The starting design is an antibody Fv modelled against a DUF951 domain-containing protein from Bacillota, with its heavy chain (HC) and light chain (LC) spread across the target's strands and loops.

Target sequence: MTSYQLDDIVQLKKPHACGANAWRIIRMGMDIRIKCQSCGHSVLIPRSRFERLLRKVLVPSGSQDGAGE

Starting design: VH: QVQLQQPGADLVRPGVSVKLSCKASGYGTSLARINWVKQRPGQGLEWIGMIYFENGFTRLSQKFKDKATLTVDKSSSTAYMQLSSPTSEDSAVYYCARKHLQKDALEYWGQGTLVTVSA VL: DIVLTQSPASLTVSLGQRATISCRASKSLDPDDDDDLEWYQQKPGQPPKLLIYRASTLLSGIPARFSGSGSRTDFTLTINPVEADDVATYYCQQDEYHILTFGGGTKLEIK

Predicted starting complex, target first:
């Protein structure tokens, strides 16, 4: 199971209708809210469904401040 | 170290389209949105539009939809803004700016290009 | 587009005093949709400099005398105490759906 946290940029198994497949996790709770990094629309997904759709973490939270290292 | 490089100035004849460049480098460039901002002398900041590097998706301010065209060249990591049919109203400093991927705020700014449309 | 109205347009304060700059949004900014308000400082001849993001989070390296507060439609940037280096124009900014708008700016001067 891929771990994930707030502000991670993630890729899902299927791209957004706008054609992009990079989402920032903007809220975590009983549901997960993710925001498309291309068009800026967000969706709220039940946590179990999000976990089934998650392919990988593209940019871990905090990595840009550490120059990605 | 995220950096945005812009030419310092561009002198433009009226009616002759100009293409401004913004060369992006550093962490996360391939996932970046490049925003373009106009500032006339003594005036405030005006957002022109943004372009997403990965797939070229754009959003444009309604004021600029018939004035500006945004493109990217992924191989050179360069974003471009073309101004069509320039007039004196287009004389301004034009900034490119990029959000931090996770703060989602415009932390990174180019030095700006001063465009002067000659009479 | 969301209109951001800053007040006052200009502000003159004494060194050591508190400066308060207001930004009002024409539509409620909803943090659950990641509708963020940011504050920028700009000095002549320079690009804007980010001070505060997500309404109240101070960027690393910005002095603690800067603070942001507010939510929904009413936001405030506070500088306390004001120092000479703070002479600048300040802008608020929002980005719903990656469509950005800026406030009209507030010029801060020291008397």
């Amino acid at each position: 199971m891929t771990s994930y946290q707030l502000d991670d940029i993630v890729q899902l198994k299927k791209p957004h209708a706008c054609g992009a497949n990079a989402w920032r996790i903007i809220r975590m709770g009983m549901d997960i809210r993710i925001k498309c990094q291309s068009c800026g629309h967000s969706v709220l997904i039940p946590r179990s469904r999000f976990e089934r759709l998650l392919r990988k973490v593209l940019v871990p939270s905090g990595s840009q401040d550490g120059a990605g290292e | 170290q995220v950096q945005l490089q812009q030419p310092g100035a561009d002198l433009v004849r009226p009616g002759v389209s100009v293409k401004l460049s913004c060369k992006a480098s550093g962490y996360g460039t391939s996932l970046a949105r490049i925003n373009w901002v106009k500032q006339r002398p003594g005036q405030g900041l005006e957002w022109i539009g943004m372009i997403y590097f990965e797939n070229g998706f754009t959003r444009l301010s309604q004021k600029f939809k018939d004035k500006a065209t945004l493109t990217v060249d992924k191989s050179s990591s360069t974003a471009y803004m073309q101004l069509s049919s320039p007039t004196s109203e287009d004389s301004a400093v034009y900034y490119c700016a990029r959000k931090h991927l996770q703060k989602d705020a415009l932390e990174y700014w180019g030095q700006g290009t001063l465009v002067t449309v000659s009479a | 587009d969301i209109v951001l109205t800053q007040s006052p347009a200009s502000l003159t304060v004494s060194l050591g005093q508190r400066a308060t700059i207001s930004c009002r949004a024409s539509k409620s900014l909803d943090p659950d949709d990641d509708d963020d308000l940011e504050w920028y400082q700009q000095k002549p001849g320079q690009p804007p400099k980010l001070l505060i993001y997500r309404a109240s989070t101070l960027l690393s390296g910005i002095p603690a005398r800067f603070s942001g507060s507010g939510s929904r439609t009413d936001f405030t940037l506070t500088i306390n105490p004001v120092e000479a280096d703070d002479v600048a124009t300040y802008y608020c900014q929002q980005d719903e759906y990656h469509i950005l708008t800026f406030g009209g700016g507030t010029k801060l001067e020291i008397k």

The structures and the changes in binding all come from computation; none is measured at the bench. Numbering is sequential along each chain, and binder residues carry HC or LC.

HC Arg33, HC Tyr52, HC Phe57 and LC His98 gather around the target's Gln37–Gly40 turn. HC Asp104 and LC Asp32–Asp34 face a basic patch made of target Arg24, Arg27, Arg33 and Lys35. HC Tyr27 and the third heavy-chain loop meet target Val59 and the tail beyond it.

## Round 1: HC 100 and 101

Under HC H100L and L101Y, predicted affinity falls steeply. Leucine cannot make the hydrogen bond from HC His100 to target Asp65. HC Tyr101 still rests on target Ile9 and Val59, but the backbone bond to Gln64 goes, as does the bond HC Arg98 makes to that residue. A looser hold on the tail may be responsible.

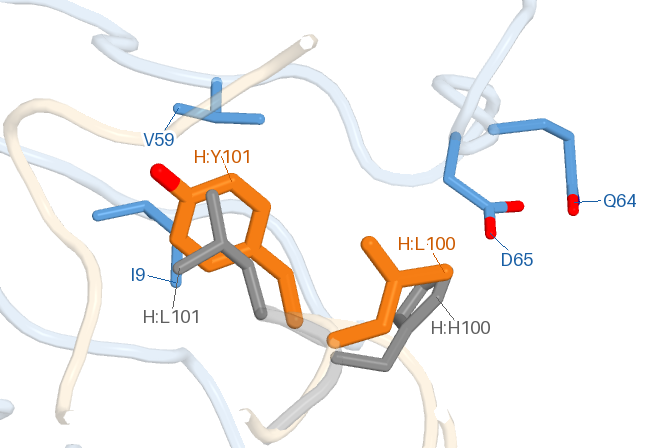
HC L101Y and H100L, old side chains gray and new ones orange, with target Ile9, Val59, Gln64 and Asp65 in blue. Throughout, dashed lines are the polar contacts of just the one model drawn; only those that persist from model to model count as bonds in the text.

## Round 2: HC 33 and 104

HC R33A with D104E is predicted to weaken binding greatly. HC Arg33 normally hydrogen-bonds to target Gln37, while HC Asp104 pairs with target Arg24 and Lys35. Alanine removes the donor group and glutamate lengthens the acid, but the mutant cannot be placed reliably enough to say what gives way.

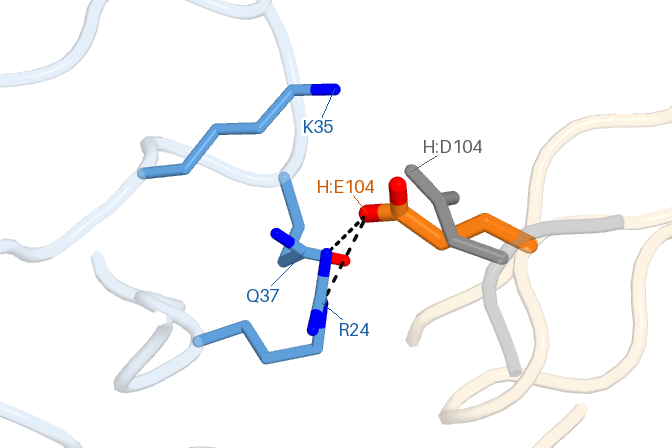
HC D104E with target Arg24, Lys35 and Gln37.

## Round 3: HC 31 and 52

In the HC L31F, Y52R mutant, modelled binding is much diminished. HC Leu31 only grazes target Ala22 and Val59, whereas HC Tyr52 lies against target Gln37 and Ser38. Losing that ring could matter, though the new binding geometry is uncertain.

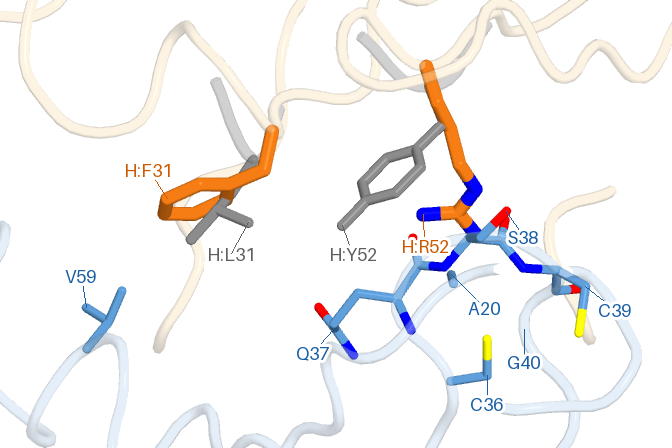
HC Y52R and L31F laid onto the earlier pose, with target Ala20, Cys36–Gly40 and Val59.

## Round 4: HC 31 and 98

With HC L31N and R98K, expected affinity drops sharply. The first makes a marginal contact polar, and the second shortens a side chain that hydrogen-bonds to target Gln64. No dependable complex emerges, so the cause stays open.

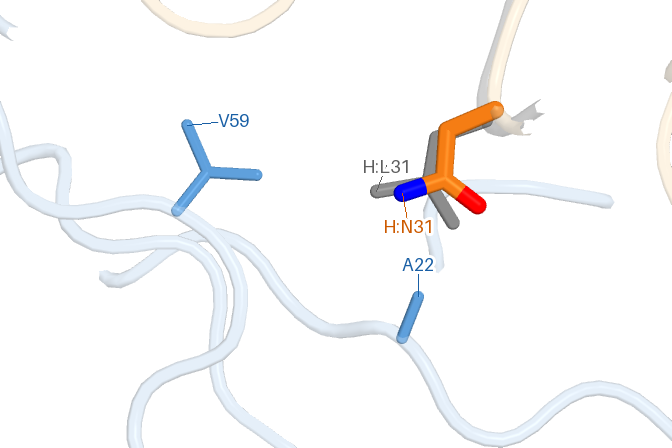
HC L31N laid onto the earlier pose, with target Ala22 and Val59.

## Round 5: HC 57 and 102, LC 32

HC F57Y and Q102Y with LC D32G are predicted to weaken binding. The binder shifts, and none of the new residues keeps a consistent contact. Gone are the packing of HC Phe57 on target Ser38 and Cys39, the hydrogen bonds from HC Gln102 to the target backbone, and the salt bridge from LC Asp32 to target Arg27.

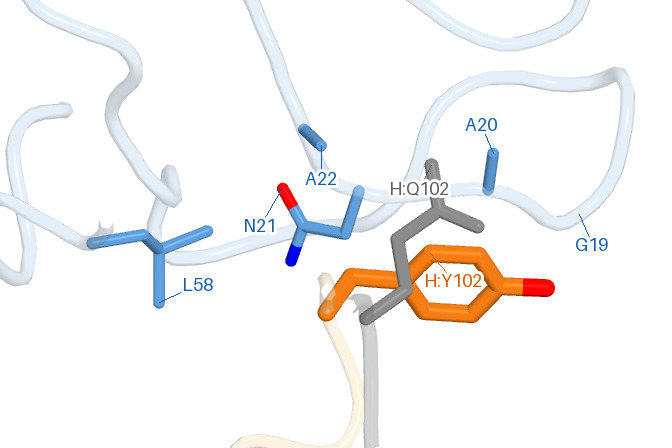
HC Q102Y, with the old binder laid onto the new pose, beside target Gly19–Ala22 and Leu58.

## Round 6: HC 33, LC 32 and 97

For HC R33Y with LC D32R and Y97L, computed binding is greatly reduced. HC Tyr33 still bonds to the backbone of target Gln37, and LC Leu97 still touches target His41. LC Arg32, however, puts a positive charge beside target Arg27 where there was a salt bridge. That repulsion is a plausible contributor, though it is not tested alone.

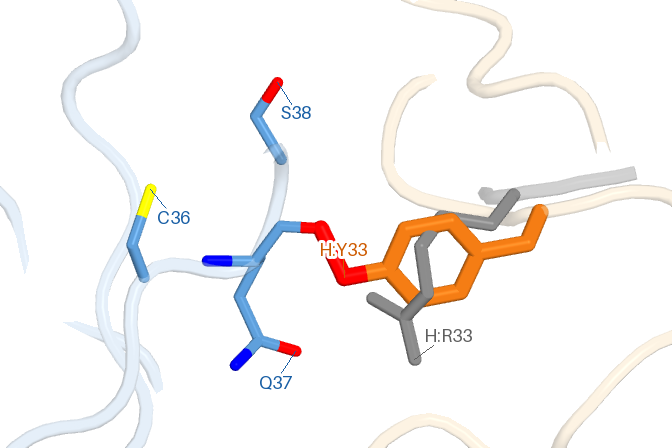
HC R33Y with target Cys36, Gln37 and Ser38.

## Round 7: HC 101, LC 97

Under HC L101R and LC Y97P, predicted affinity moves far downward. Arginine brings a charge to where leucine covered target Ile9 and Val59, and proline replaces the aromatic ring against target His41 while constraining the backbone. Either could hurt, but the mutant's placement is too uncertain to tell.

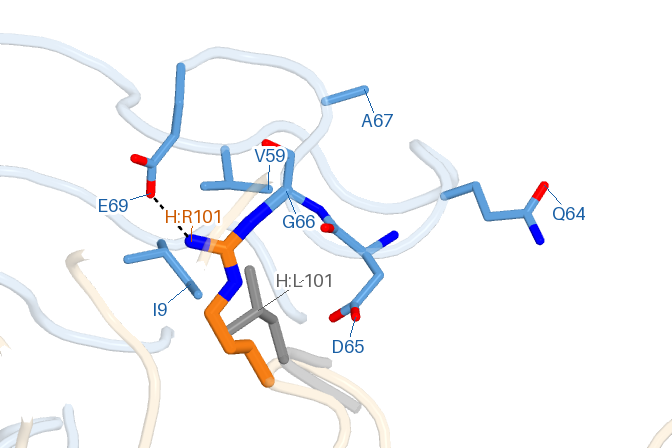
HC L101R with target Ile9, Val59 and tail residues including Gln64 and Asp65.

## Round 8: HC 104 and 108

HC D104Y with Y108R is predicted to weaken binding severely. HC Tyr104 lies against target Arg24 and Lys35 but cannot form their salt bridges, which suggests packing is a poor substitute for charge here. The hydrogen bond from HC Tyr108 to target Gln64 also goes, and HC Tyr27 releases target Ser63 and Gln64.

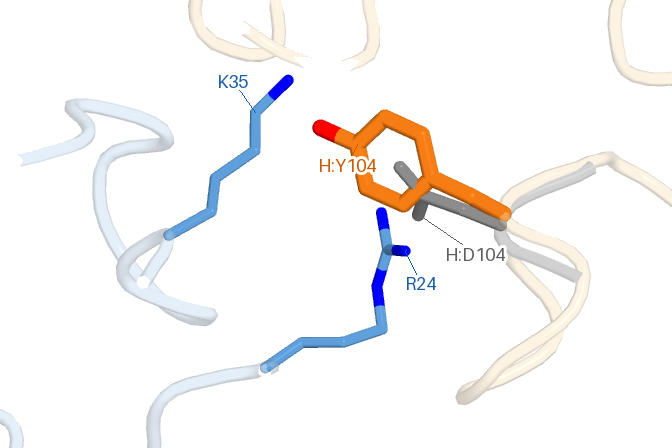
HC D104Y with target Arg24 and Lys35.

## Round 9: HC 27 and 108

In the HC Y27H, Y108N mutant, modelled binding is much poorer. Both tyrosines hydrogen-bond to the target's tail, at Ser63 and Gln64 respectively, and HC Tyr27 also leans on target Val59. Shorter side chains may not reach, although there is no trustworthy complex in which to check.

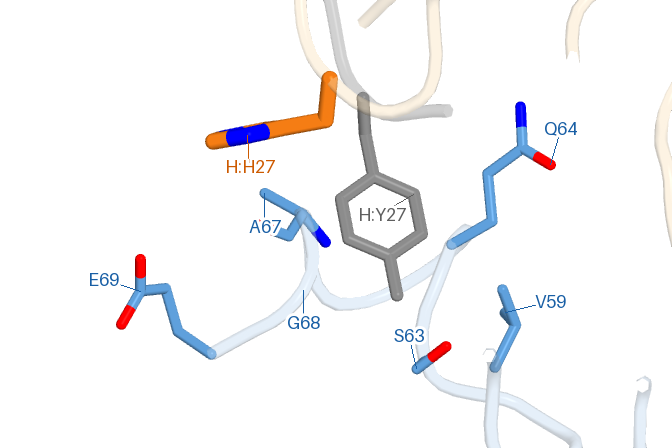
HC Y27H laid onto the earlier pose, with target Val59, Ser63, Gln64 and Ala67–Glu69.

## Round 10: LC 36 and 97

With LC D36L and Y97H, expected affinity rises, and both mutations carry forward. LC His97 touches target Gly40 as well as His41, while target Ser38 gains a hydrogen bond from HC Asn55 and packing from LC His98. This closer fit around the turn may outweigh losses such as the salt bridge from LC Asp33 to target Arg33. LC position 36 has no consistent target contact before or after, so any effect there is probably indirect.

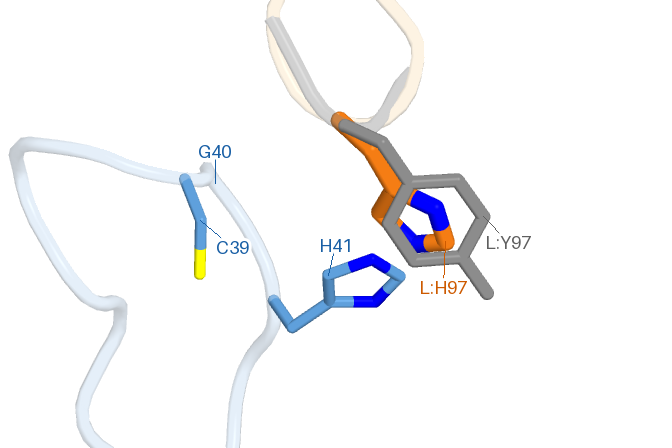
LC Y97H with target Cys39, Gly40 and His41.

## Round 11: HC 102, LC 31 and 34

HC Q102T with LC P31D and D34E is predicted to strengthen binding, and all three join the best design so far. The longer LC Glu34 pairs with target Lys35 as well as Arg24. HC Thr102 gives up hydrogen bonds to the target backbone but picks up target Ile9, which HC Leu101 leaves. LC Asp31 makes no lasting contact, and LC Asp33 replaces LC Asp32 as the partner of target Arg27. Better charge pairing may help, but the contributions cannot be separated.

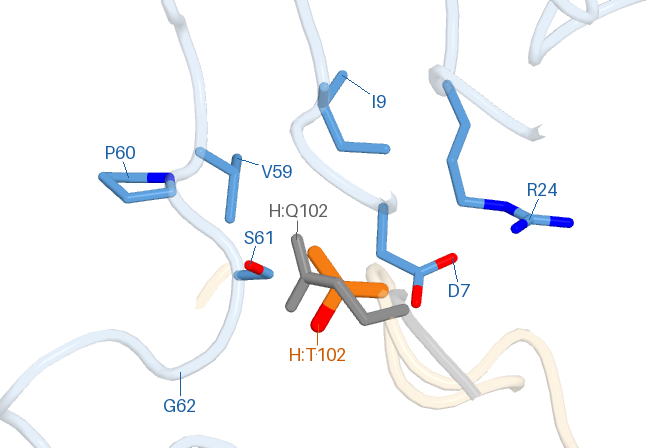
HC Q102T with target Asp7, Ile9, Arg24 and Val59–Gly62.

## Round 12: HC 57, LC 98

For HC F57N with LC H98Y, computed binding is diminished relative to the best design so far. HC Asn57 trades aromatic packing on target Ser38 and Cys39 for a hydrogen bond to Ser38. LC Tyr98 bonds to target Cys36 and Gln37, abandoning histidine's bonds to the backbone of target Ser38 and Gly40. The new contacts apparently do not compensate.

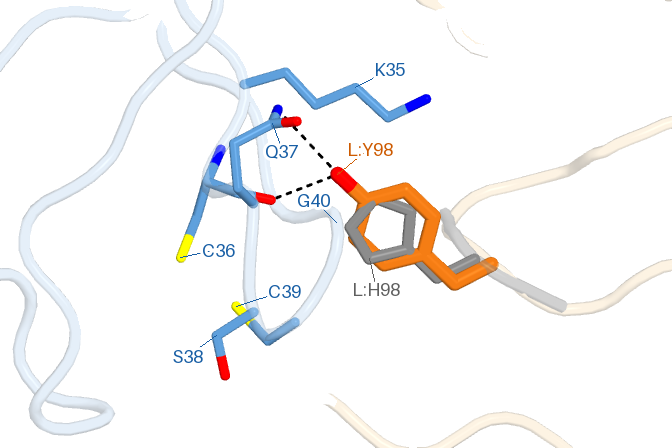
LC H98Y with target Lys35–Gly40.

## Round 13: LC 97 and 98

Under LC H97N and H98Y, predicted affinity declines. LC Asn97 only brushes target Gly40, where histidine packed, and LC Tyr98 again moves its hydrogen bonds to target Cys36 and Gln37. Tyrosine touches more of the target, but the smaller histidine may match the turn's backbone better.

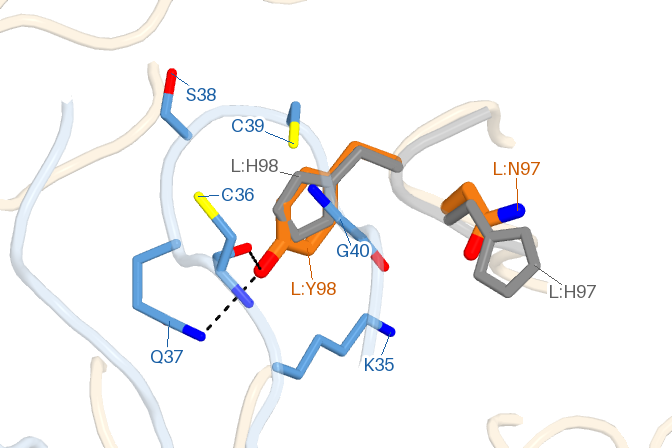
LC H98Y and H97N with target Lys35–Gly40.

## Round 14: LC 32, 95 and 98

LC D32H, D95S and H98Y are predicted to weaken binding considerably. LC His32 settles on target Arg33, and LC Ser95, like the aspartate before it, has no consistent partner. LC Tyr98 repeats its altered bonding, while LC His97 loses target Gly40 and HC Tyr27 loses its bond to target Ser63. Removing acids from a chain that faces a basic patch may add to the cost.

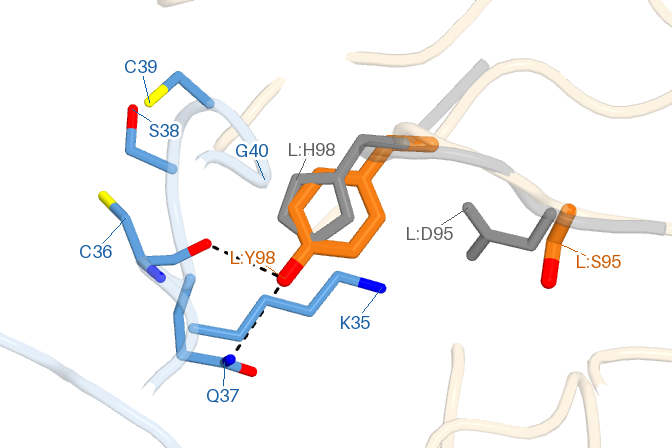
LC H98Y and D95S with target Lys35–Gly40.

## Round 15: HC 50 and 101

In the HC M50A, L101S mutant, modelled binding is reduced. HC Ala50 loses a glancing contact with target Ser38, and HC Ser101 touches target Ile9 instead of Val59. HC Tyr27 leaves that valine too, so uncovering it may cost more than new contacts elsewhere return.

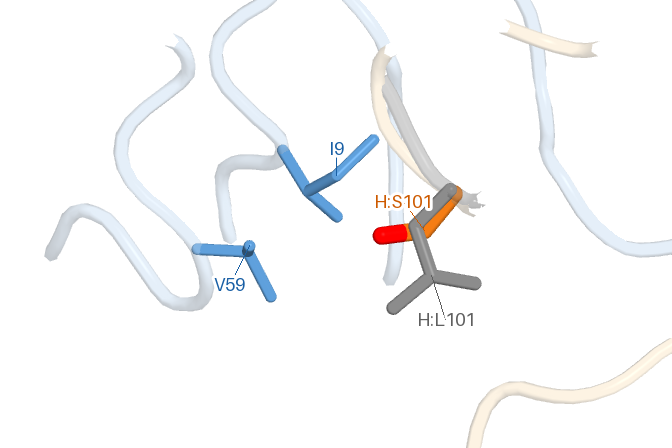
HC L101S with target Ile9 and Val59.

## Round 16: HC 33, 55 and 102

With HC R33K, N55R and T102S, expected affinity falls sharply. HC Lys33 keeps a hydrogen bond to target Gln37 but misses its backbone. HC Arg55 gives up the bond to target Ser38 and lies on Gly19 and Ala20. HC Ser102 bonds to the backbone of target Asp7 but loses Ile9, perhaps for want of threonine's methyl group. Any of these losses could contribute.

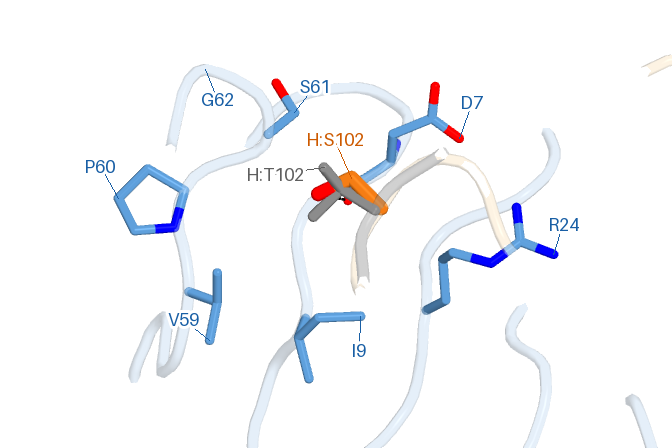
HC T102S with target Asp7, Ile9, Arg24 and Val59–Gly62.

## What the target wants

The best design overall comes from round 11. It carries HC Q102T and LC P31D, D34E, D36L and Y97H, has a confidently modelled interface, and is predicted to bind far better than the start.

Final design: VH: QVQLQQPGADLVRPGVSVKLSCKASGYGTSLARINWVKQRPGQGLEWIGMIYFENGFTRLSQKFKDKATLTVDKSSSTAYMQLSSPTSEDSAVYYCARKHLTKDALEYWGQGTLVTVSA VL: DIVLTQSPASLTVSLGQRATISCRASKSLDDDDEDLLEWYQQKPGQPPKLLIYRASTLLSGIPARFSGSGSRTDFTLTINPVEADDVATYYCQQDEHHILTFGGGTKLEIK

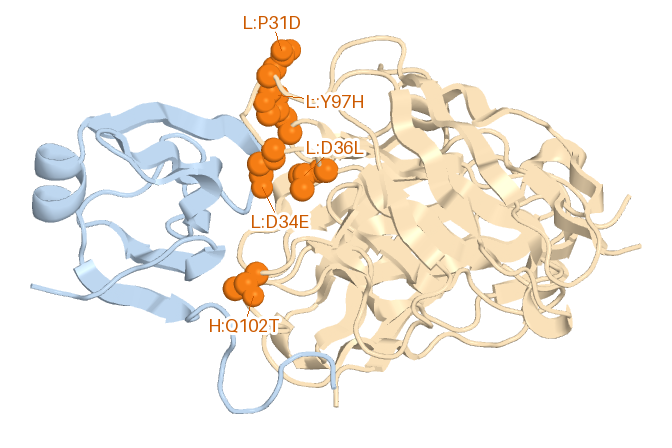
The final complex, with the target pale blue, the binder pale orange and side chains that differ from the start as orange spheres.

The predictions favor a close wrap around the target's Gln37–Gly40 turn, with hydrogen bonds from HC Arg33, Asn55 and Arg59, aromatic packing from HC Tyr52 and Phe57, and histidines at LC 97 and 98. They favor acids against the basic patch, namely HC Asp104, LC Asp33 and LC Glu34, with LC Arg54 pairing with target Asp7. Target Val59 and Ile9 appear to want nonpolar cover, supplied by HC Tyr27, Leu101 and Thr102.

They disfavor designs that remove or reverse acidic charge opposite the basic patch, replace HC Leu101 with a polar, charged or bulkier side chain, replace HC Arg33, or put tyrosine at LC 98. Because every round changes several residues together, these preferences are inferred from combinations, and none is established for a single position.